The patch of UPF0235 protein GX804_08975 that this nanobody covers is mostly loop, with a little helix alongside. It offers exposed backbone, acidic side chains, and a hydrophobic spot formed by a valine and a phenylalanine. The target comes from a Lentisphaerota bacterium.

Target sequence: MSAVDYSKYIRASGDGVRIAVHVVPRASRTELCGTYGEDSLKVRLRAPPVDGKANKELARFISKTLGVASRDVQLVSGMLGRDKVVHVSGVSSDFAAAKLESVSK

Starting nanobody: QVQLQESGGGLVQAGGSLRLSCAASERTSSYVAMGWFRQGPGKEREFAAAIFWSSGSTYYADSVKGRFTISRDNDKNTVYLQMNSLKPDDTAVYYCAALNAVGGDTSEMEKNVAYWGQGTQVTVSS

In silico complex, binder last:
């Protein structure tokens, strides 16, 4: 049973949302794994942290989970670090929270 | 609960114009855009147009592009559909809708509706 309130990590922003994530690269599978600290959702990525591969895998995972096109997902901070903020266009914060909650491990 | 109130429907001759309005009772985190769907006699309801509250970016079905213009007044929580060069095939009930997502597959657009208006009849006579 999960008690995670995903709305704490998702902020309405323009025509969409911003999502705070902490990534763990080189995982055996890509998955949302609850929270990291007080600030972020924890996302494991099946990708190495080189040549933008982790960033691409994160964007792929978010776009698939929220049912948006790849172009609607943009990394807005944390290009080189593990603490990232992702902007997703065209979805409400309630919609994004519900979708992320449904796939959390 | 967000309530949507349409107005402006009616009877018009082919080639004429009508302007529909839809006022939302409030803005909430449950939707990002407002728009219009329509259902003609014996047809399935179809998407017509949408506009994002924040950016004002617009999206149109091919069947209305160039003839219909959607706009918004953020201060009044209201969207408008200006319908020009109306054809008998535009005869339909027009439903205002508040959308929790916009984009991707147009066949899925109705599934993104969080709130519906009651509908307003538009009849285009030949």
């Amino acid at each position: 049973m999960s008690a995670v309130d995903y709305s704490k990590y998702i902020r309405a922003s323009g025509d969409g949302v911003r999502i705070a994530v902490h990534v763990v690269p080189r995982a055996s599978r890509t998955e949302l794994c609850g929270t990291y600290g007080e600030d972020s959702l924890k996302v494991r990525l099946r990708a190495p942290p080189v040549d933008g591969k982790a960033n691409k895998e994160l964007a792929r995972f978010i776009s698939k989970t929220l049912g948006v096109a790849s172009r609607d997902v943009q990394l807005v901070s944390g290009m080189l670090g593990r603490d990232k903020v992702v902007h997703v266009s065209g979805v409400s914060s309630d919609f994004a929270a519900a979708k992320l909650e449904s796939v959390s491990k | 609960q967000v309530q949507l109130q349409e107005s402006g429907g009616g009877l018009v001759q082919a080639g004429g114009s009508l302007r529909l309005s839809c006022a939302a009772s409030e803005r909430t985190s449950s939707y990002v855009a407002m728009g219009w769907f329509r259902q003609g006699p014996g047809k399935e309801r179809e998407f017509a147009a949408a506009i994002f509250w924040s950016s004002g970016s617009t999206y149109y079905a091919d069947s209305v592009k160039g003839r219909f213009t959607i706009s918004r007044d953020n201060d009044k929580n209201t969207v408008y559909l200006q319908m020009n060069s109306l054809k008998p095939d535009d005869t339909a009930v027009y439903y205002c809708a508040a959308l929790n997502a916009v984009g991707g597959d147009t066949s899925e657009m109705e599934k993104n509706v969080a709130y519906w208006g009651q509908g307003t009849q538009v009849t285009v006579s030949s």

All structures and binding outcomes here come from computation, not experiment. Numbering is sequential along each chain, rather than by an antibody scheme.

At the start, the binder's CDR1 meets target residues V91, S92 and D94. CDR2 covers G14, D15 and G90, while CDR3 runs along G90 to S92 and reaches F95. Each round makes substitutions in the baseline, the best design so far.

## Round 1: CDR2 and CDR3

What happens with S to H at position 55 and A to Q at position 101?

Prediction: The pair is expected to hurt badly. Binder S55 hydrogen-bonds to target D15, and binder A101 rests against target V91 and F95. With both enlarged, no reliable binding mode emerges, and neither substitution can be singled out.

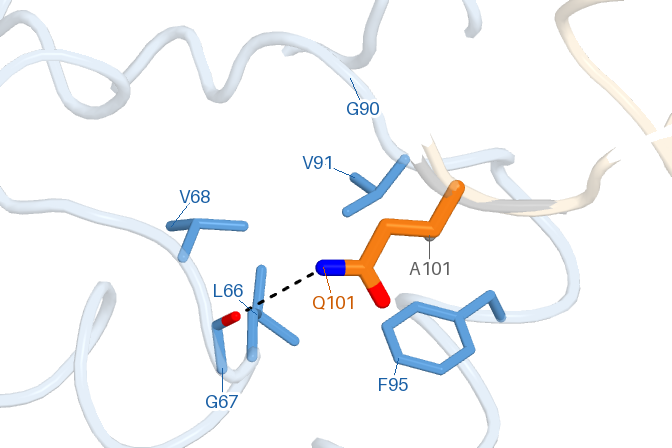
A to Q at position 101 near target V91 and F95, with the old side chain gray, the new one orange and target residues blue. Here and below, any dashes link polar atoms that lie close in one sampled model; the text counts only contacts that most of the models share.

## Round 2: Two aromatics

What about Y to H at position 31 with F to M at position 52?

Prediction: Together they are predicted to be harmless, and the baseline stays. The binder sits differently: M52 lies against target S89 and G90, where F52 met D15 and G90. Binder Y31 grazed target S92, but H31 makes no lasting contact.

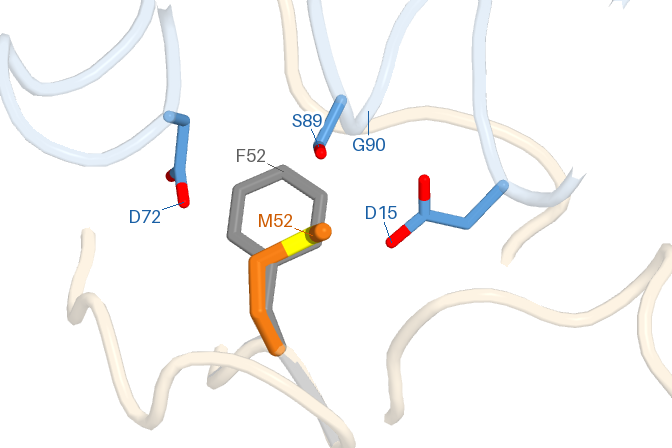
F to M at position 52 near target D15, S89 and G90, with the old binder overlaid on the new pose.

## Round 3: A hydroxyl in CDR1

How does Y to F at position 31 fare?

Prediction: Predicted affinity decreases. Removing the hydroxyl leaves the binder's placement uncertain, which Y31's faint contact with target S92 does little to explain.

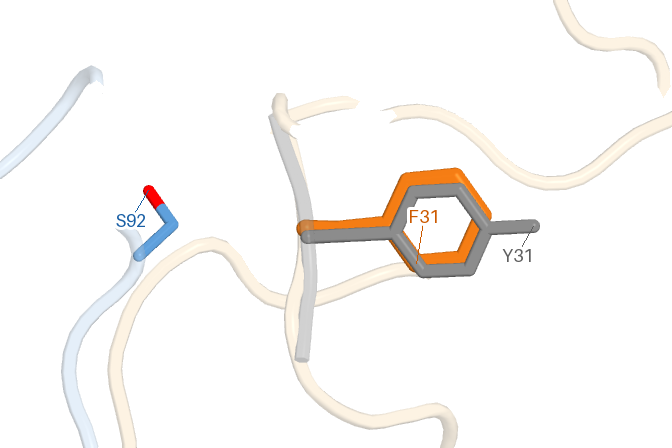
Y to F at position 31, beside target S92.

## Round 4: Branching in CDR3

What does N to I at position 100 do?

Prediction: It is predicted to be very harmful. Binder N100 pairs its backbone with that of target S92 and leans on F95, while the variant has no dependable pose. Isoleucine branches close to the backbone and may disturb that pairing.

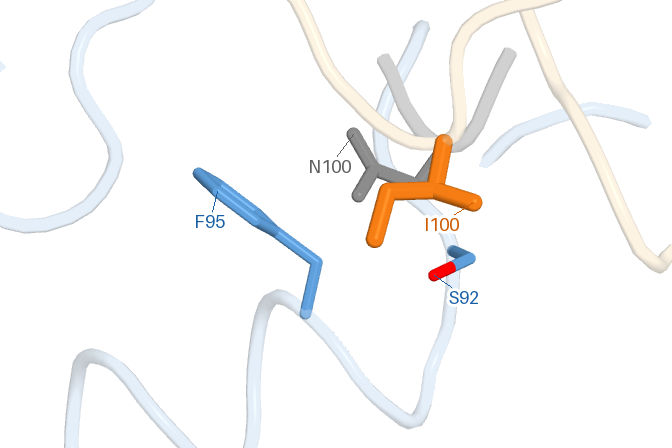
N to I at position 100, beside target S92 and F95.

## Round 5: An added methyl

How about S to T at position 55?

Prediction: This is expected to hurt. Binder S55 bonds to target D15 through both backbone and side chain. Threonine keeps the hydroxyl, yet the pose becomes doubtful, perhaps because its methyl upsets a tight geometry.

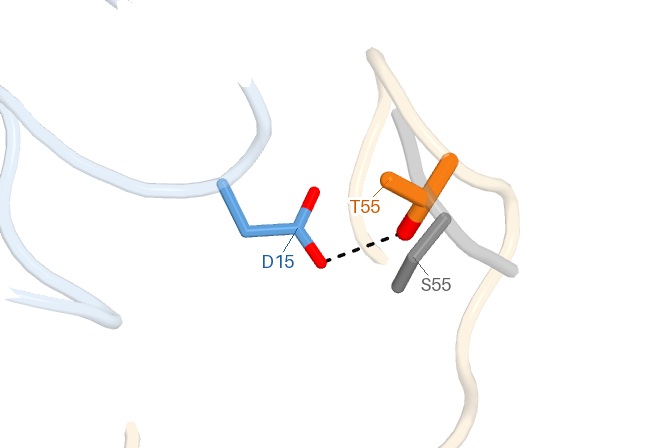
S to T at position 55, beside target D15.

## Round 6: The CDR2 ring

What follows from F to Y at position 52?

Prediction: Predicted affinity falls. Binder F52 lies against target D15 and G90. With the hydroxyl added, no trustworthy pose remains to show why.

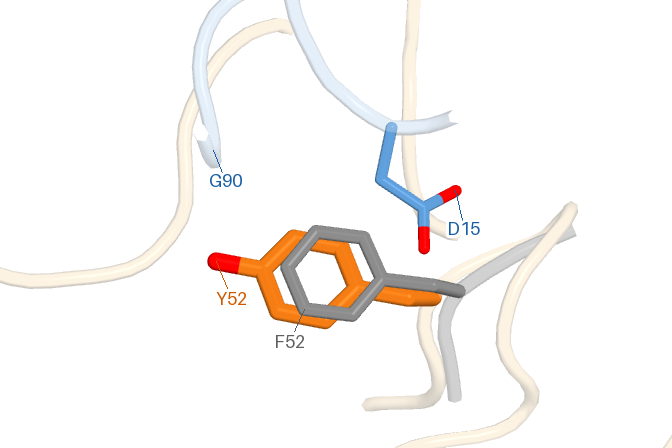
F to Y at position 52, beside target D15 and G90.

## Round 7: A shorter side chain

How does N to S at position 100 compare?

Prediction: Predicted affinity increases, and S100 joins the baseline. Like asparagine, serine pairs backbones with target S92 and touches F95, so the contacts leave the gain unexplained.

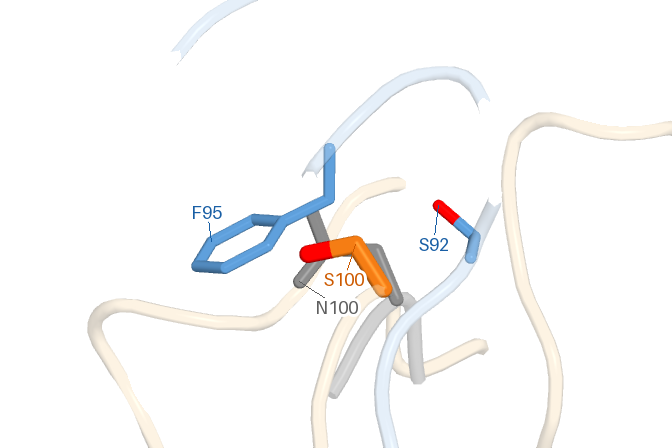
N to S at position 100, beside target S92 and F95.

## Round 8: A charge at position 100

What about S to R at position 100?

Prediction: The substitution is predicted to be harmful. Binder R100 keeps serine's contacts and adds a backbone hydrogen bond to target S92. However, binder S29 loses the backbone bonds it makes to target S92 and D94 in the baseline, suggesting that arginine unsettles CDR1.

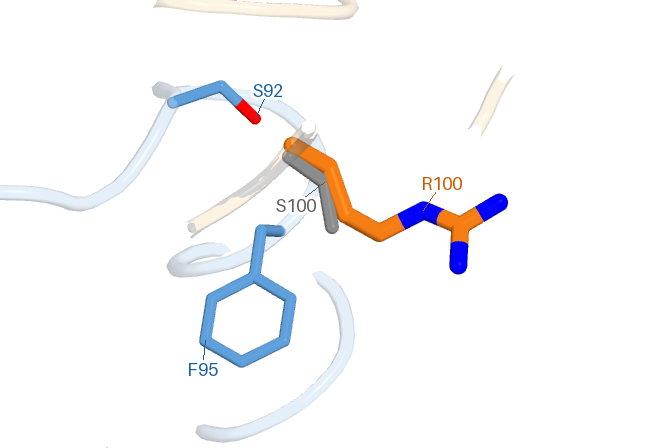
S to R at position 100, beside target S92 and F95.

## Round 9: Trimming two sites

What comes of F to V at position 52 with S to A at position 100?

Prediction: Predicted affinity drops sharply, with no convincing pose. The binder gives up the ring against target D15 and G90 and a hydroxyl near S92 and F95. Either loss could be responsible.

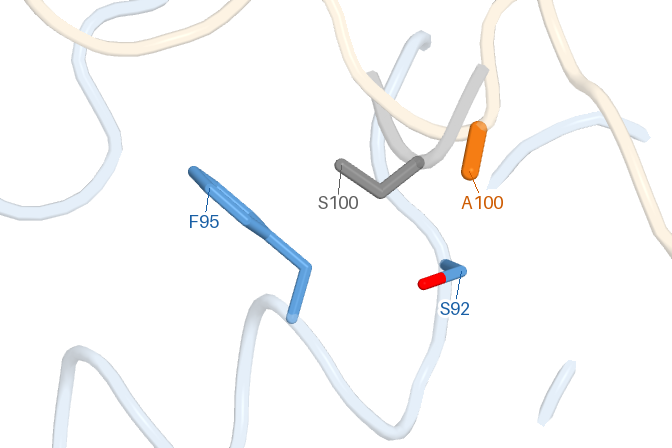
S to A at position 100, beside target S92 and F95.

## Round 10: Neighboring serines

How do S to Q at position 54 and S to G at position 55 fare?

Prediction: They are expected to hurt a great deal, and the pose is unresolved. Binder S54 sits against target G14, where glutamine may be too bulky. Glycine at 55 has no hydroxyl for target D15. The effects cannot be separated.

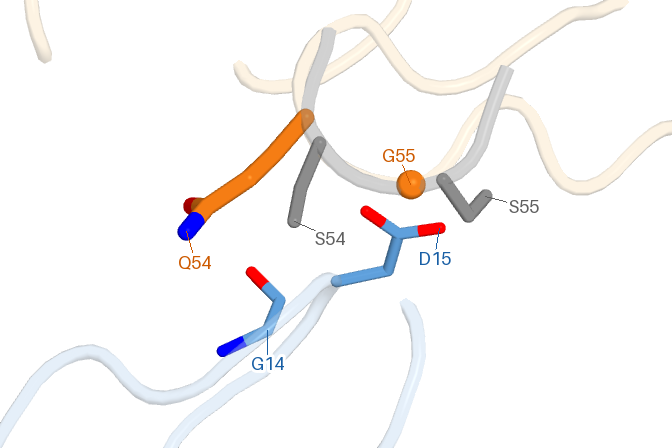
S to Q at position 54 and S to G at position 55, beside target G14 and D15.

## Round 11: A flexible side chain

What does S to M at position 100 do?

Prediction: It is predicted to be harmless but no improvement, so serine stays. Binder M100 retains the backbone pairing with target S92 and the contact with F95. Size alone therefore seems not to govern this position.

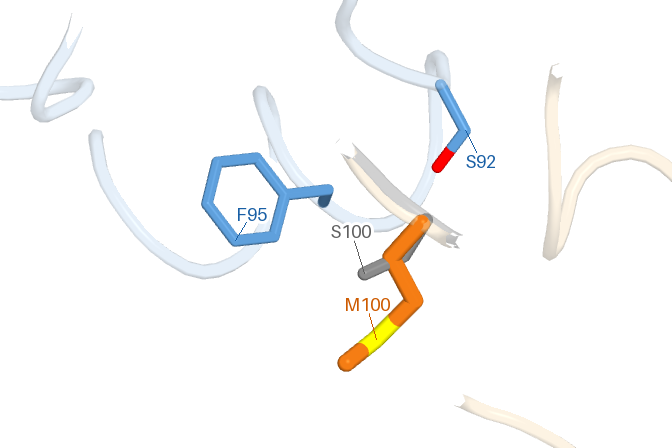
S to M at position 100, beside target S92 and F95.

## Round 12: An acid in CDR1

How about S to D at position 29?

Prediction: Predicted affinity decreases. Binder D29 keeps the backbone bonds to target S92 and D94 but loses serine's side-chain hydrogen bond to D94. A carboxylate normally cannot donate that bond, and the like charges probably repel.

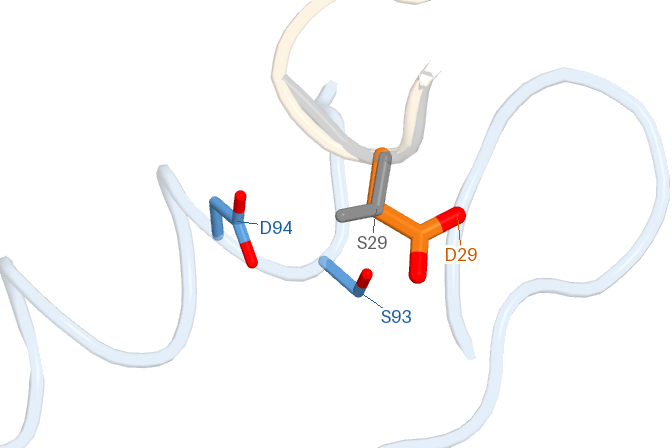
S to D at position 29, beside target S93 and D94.

## Round 13: A charge at position 101

What follows from A to R at position 101?

Prediction: This is expected to help, and R101 enters the baseline. It preserves alanine's contact with target V91 and F95 and adds a hydrogen bond to the backbone of target G67. Arginine plausibly suits the site because its hydrocarbon stem can cover nonpolar groups while its tip reaches a carbonyl.

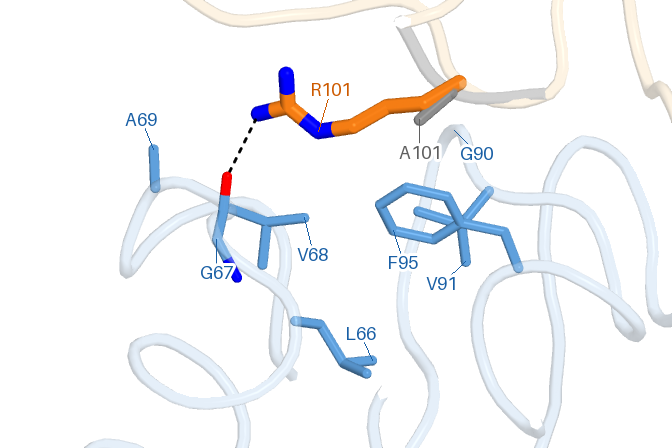
A to R at position 101, near target G67, V91 and F95.

## Round 14: Further along CDR3

How does T to Y at position 106 fare?

Prediction: It is predicted to be harmful. Neither residue has a persistent contact with the target, so the interface offers no explanation.

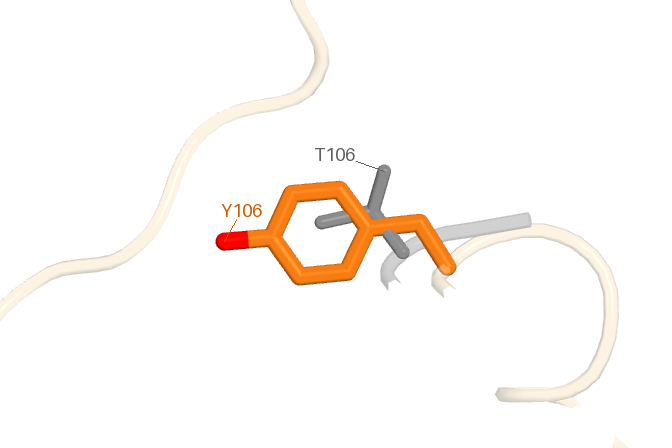
T to Y at position 106, with no target residue close enough to draw.

## Round 15: A hydroxyl and an acid

What about F to Y at position 52 with N to D at position 112?

Prediction: The pair is predicted to be helpful, and both are carried forward. Binder Y52 keeps the ring's contacts with target D15 and G90 and adds a hydrogen bond to G90's backbone. Binder D112 brushes target F95, where N112 had no regular contact.

Elsewhere, binder V32 and the S54 backbone gain contacts with target D15, while backbone bonds from binder S29 to target S92 and from binder V102 to target G90 disappear. Y52 was unfavorable in round 6, so the gain may depend on D112 or on the S100 and R101 adopted since.

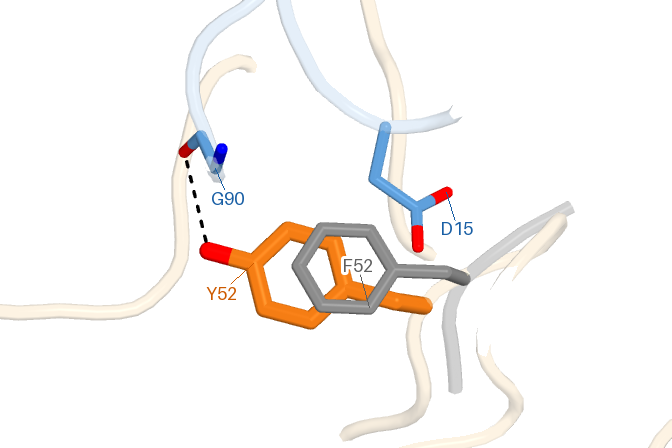
F to Y at position 52, beside target D15 and G90.

## Round 16: Acid to amide

What does D to Q at position 112 do?

Prediction: Predicted affinity goes down, even though binder Q112 touches target F95 more fully than D112. The shorter or charged side chain may serve the loop better, but the contacts do not show how.

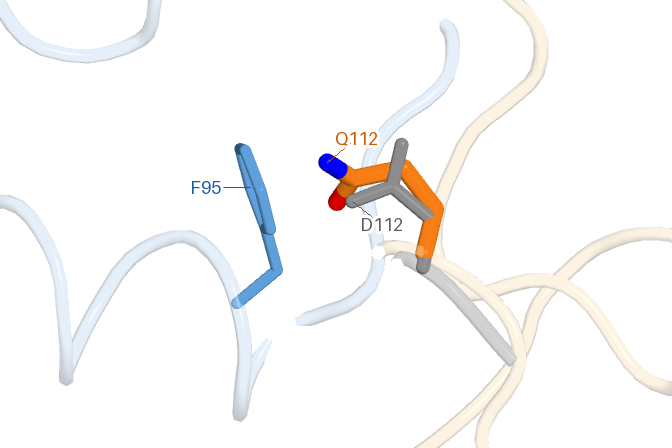
D to Q at position 112, beside target F95.

## Round 17: CDR1 and CDR3

How do Y to G at position 31 and S to D at position 100 compare?

Prediction: They are predicted to be very harmful, leaving no credible pose. In the baseline, both binder positions meet target S92. Glycine may loosen CDR1, or aspartate may sit poorly beside target F95; the pairing leaves this open.

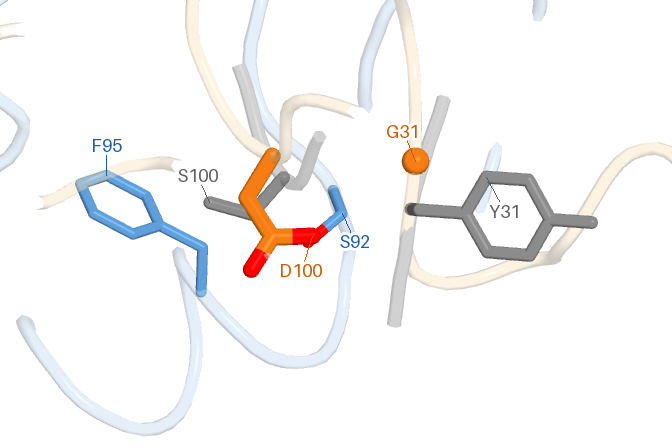
S to D at position 100 and Y to G at position 31, with target S92 and F95.

## What this target wants

The best design is that of round 15, carrying Y52, S100, R101 and D112. Its modelled interface is confident, and its predicted binding is far better than the starting nanobody's.

Final sequence: QVQLQESGGGLVQAGGSLRLSCAASERTSSYVAMGWFRQGPGKEREFAAAIYWSSGSTYYADSVKGRFTISRDNDKNTVYLQMNSLKPDDTAVYYCAALSRVGGDTSEMEKDVAYWGQGTQVTVSS

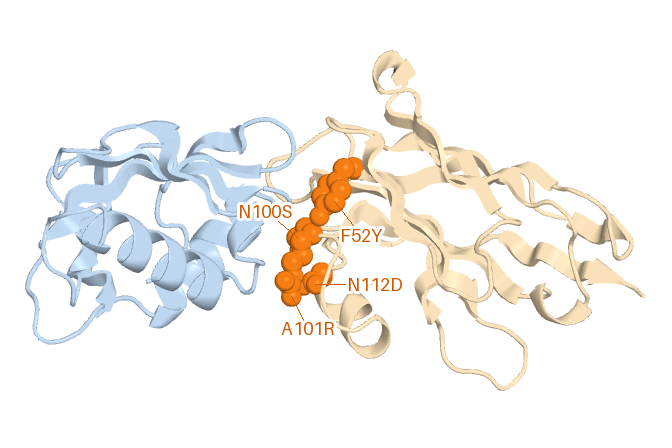
The final complex, with the target pale blue, the binder pale orange and side chains that differ from the start as orange spheres.

The predictions favor serine at binder positions 29 and 55, where hydroxyls bond to target D94 and D15. At 100, they favor serine or methionine, with the backbone paired to target S92. At 101, arginine covers target V91 and F95 and reaches G67. Position 52 suits a ring against target D15 and G90, with tyrosine favored only in the company of S100, R101 and D112. Binder V32 and S54 also line the interface, though neither was varied alone.

The predictions argue against aspartate at 29, threonine at 55, and isoleucine or arginine at 100. Positions with little target contact need care too: phenylalanine at 31, tyrosine at 106 and glutamine at 112 each lower predicted affinity.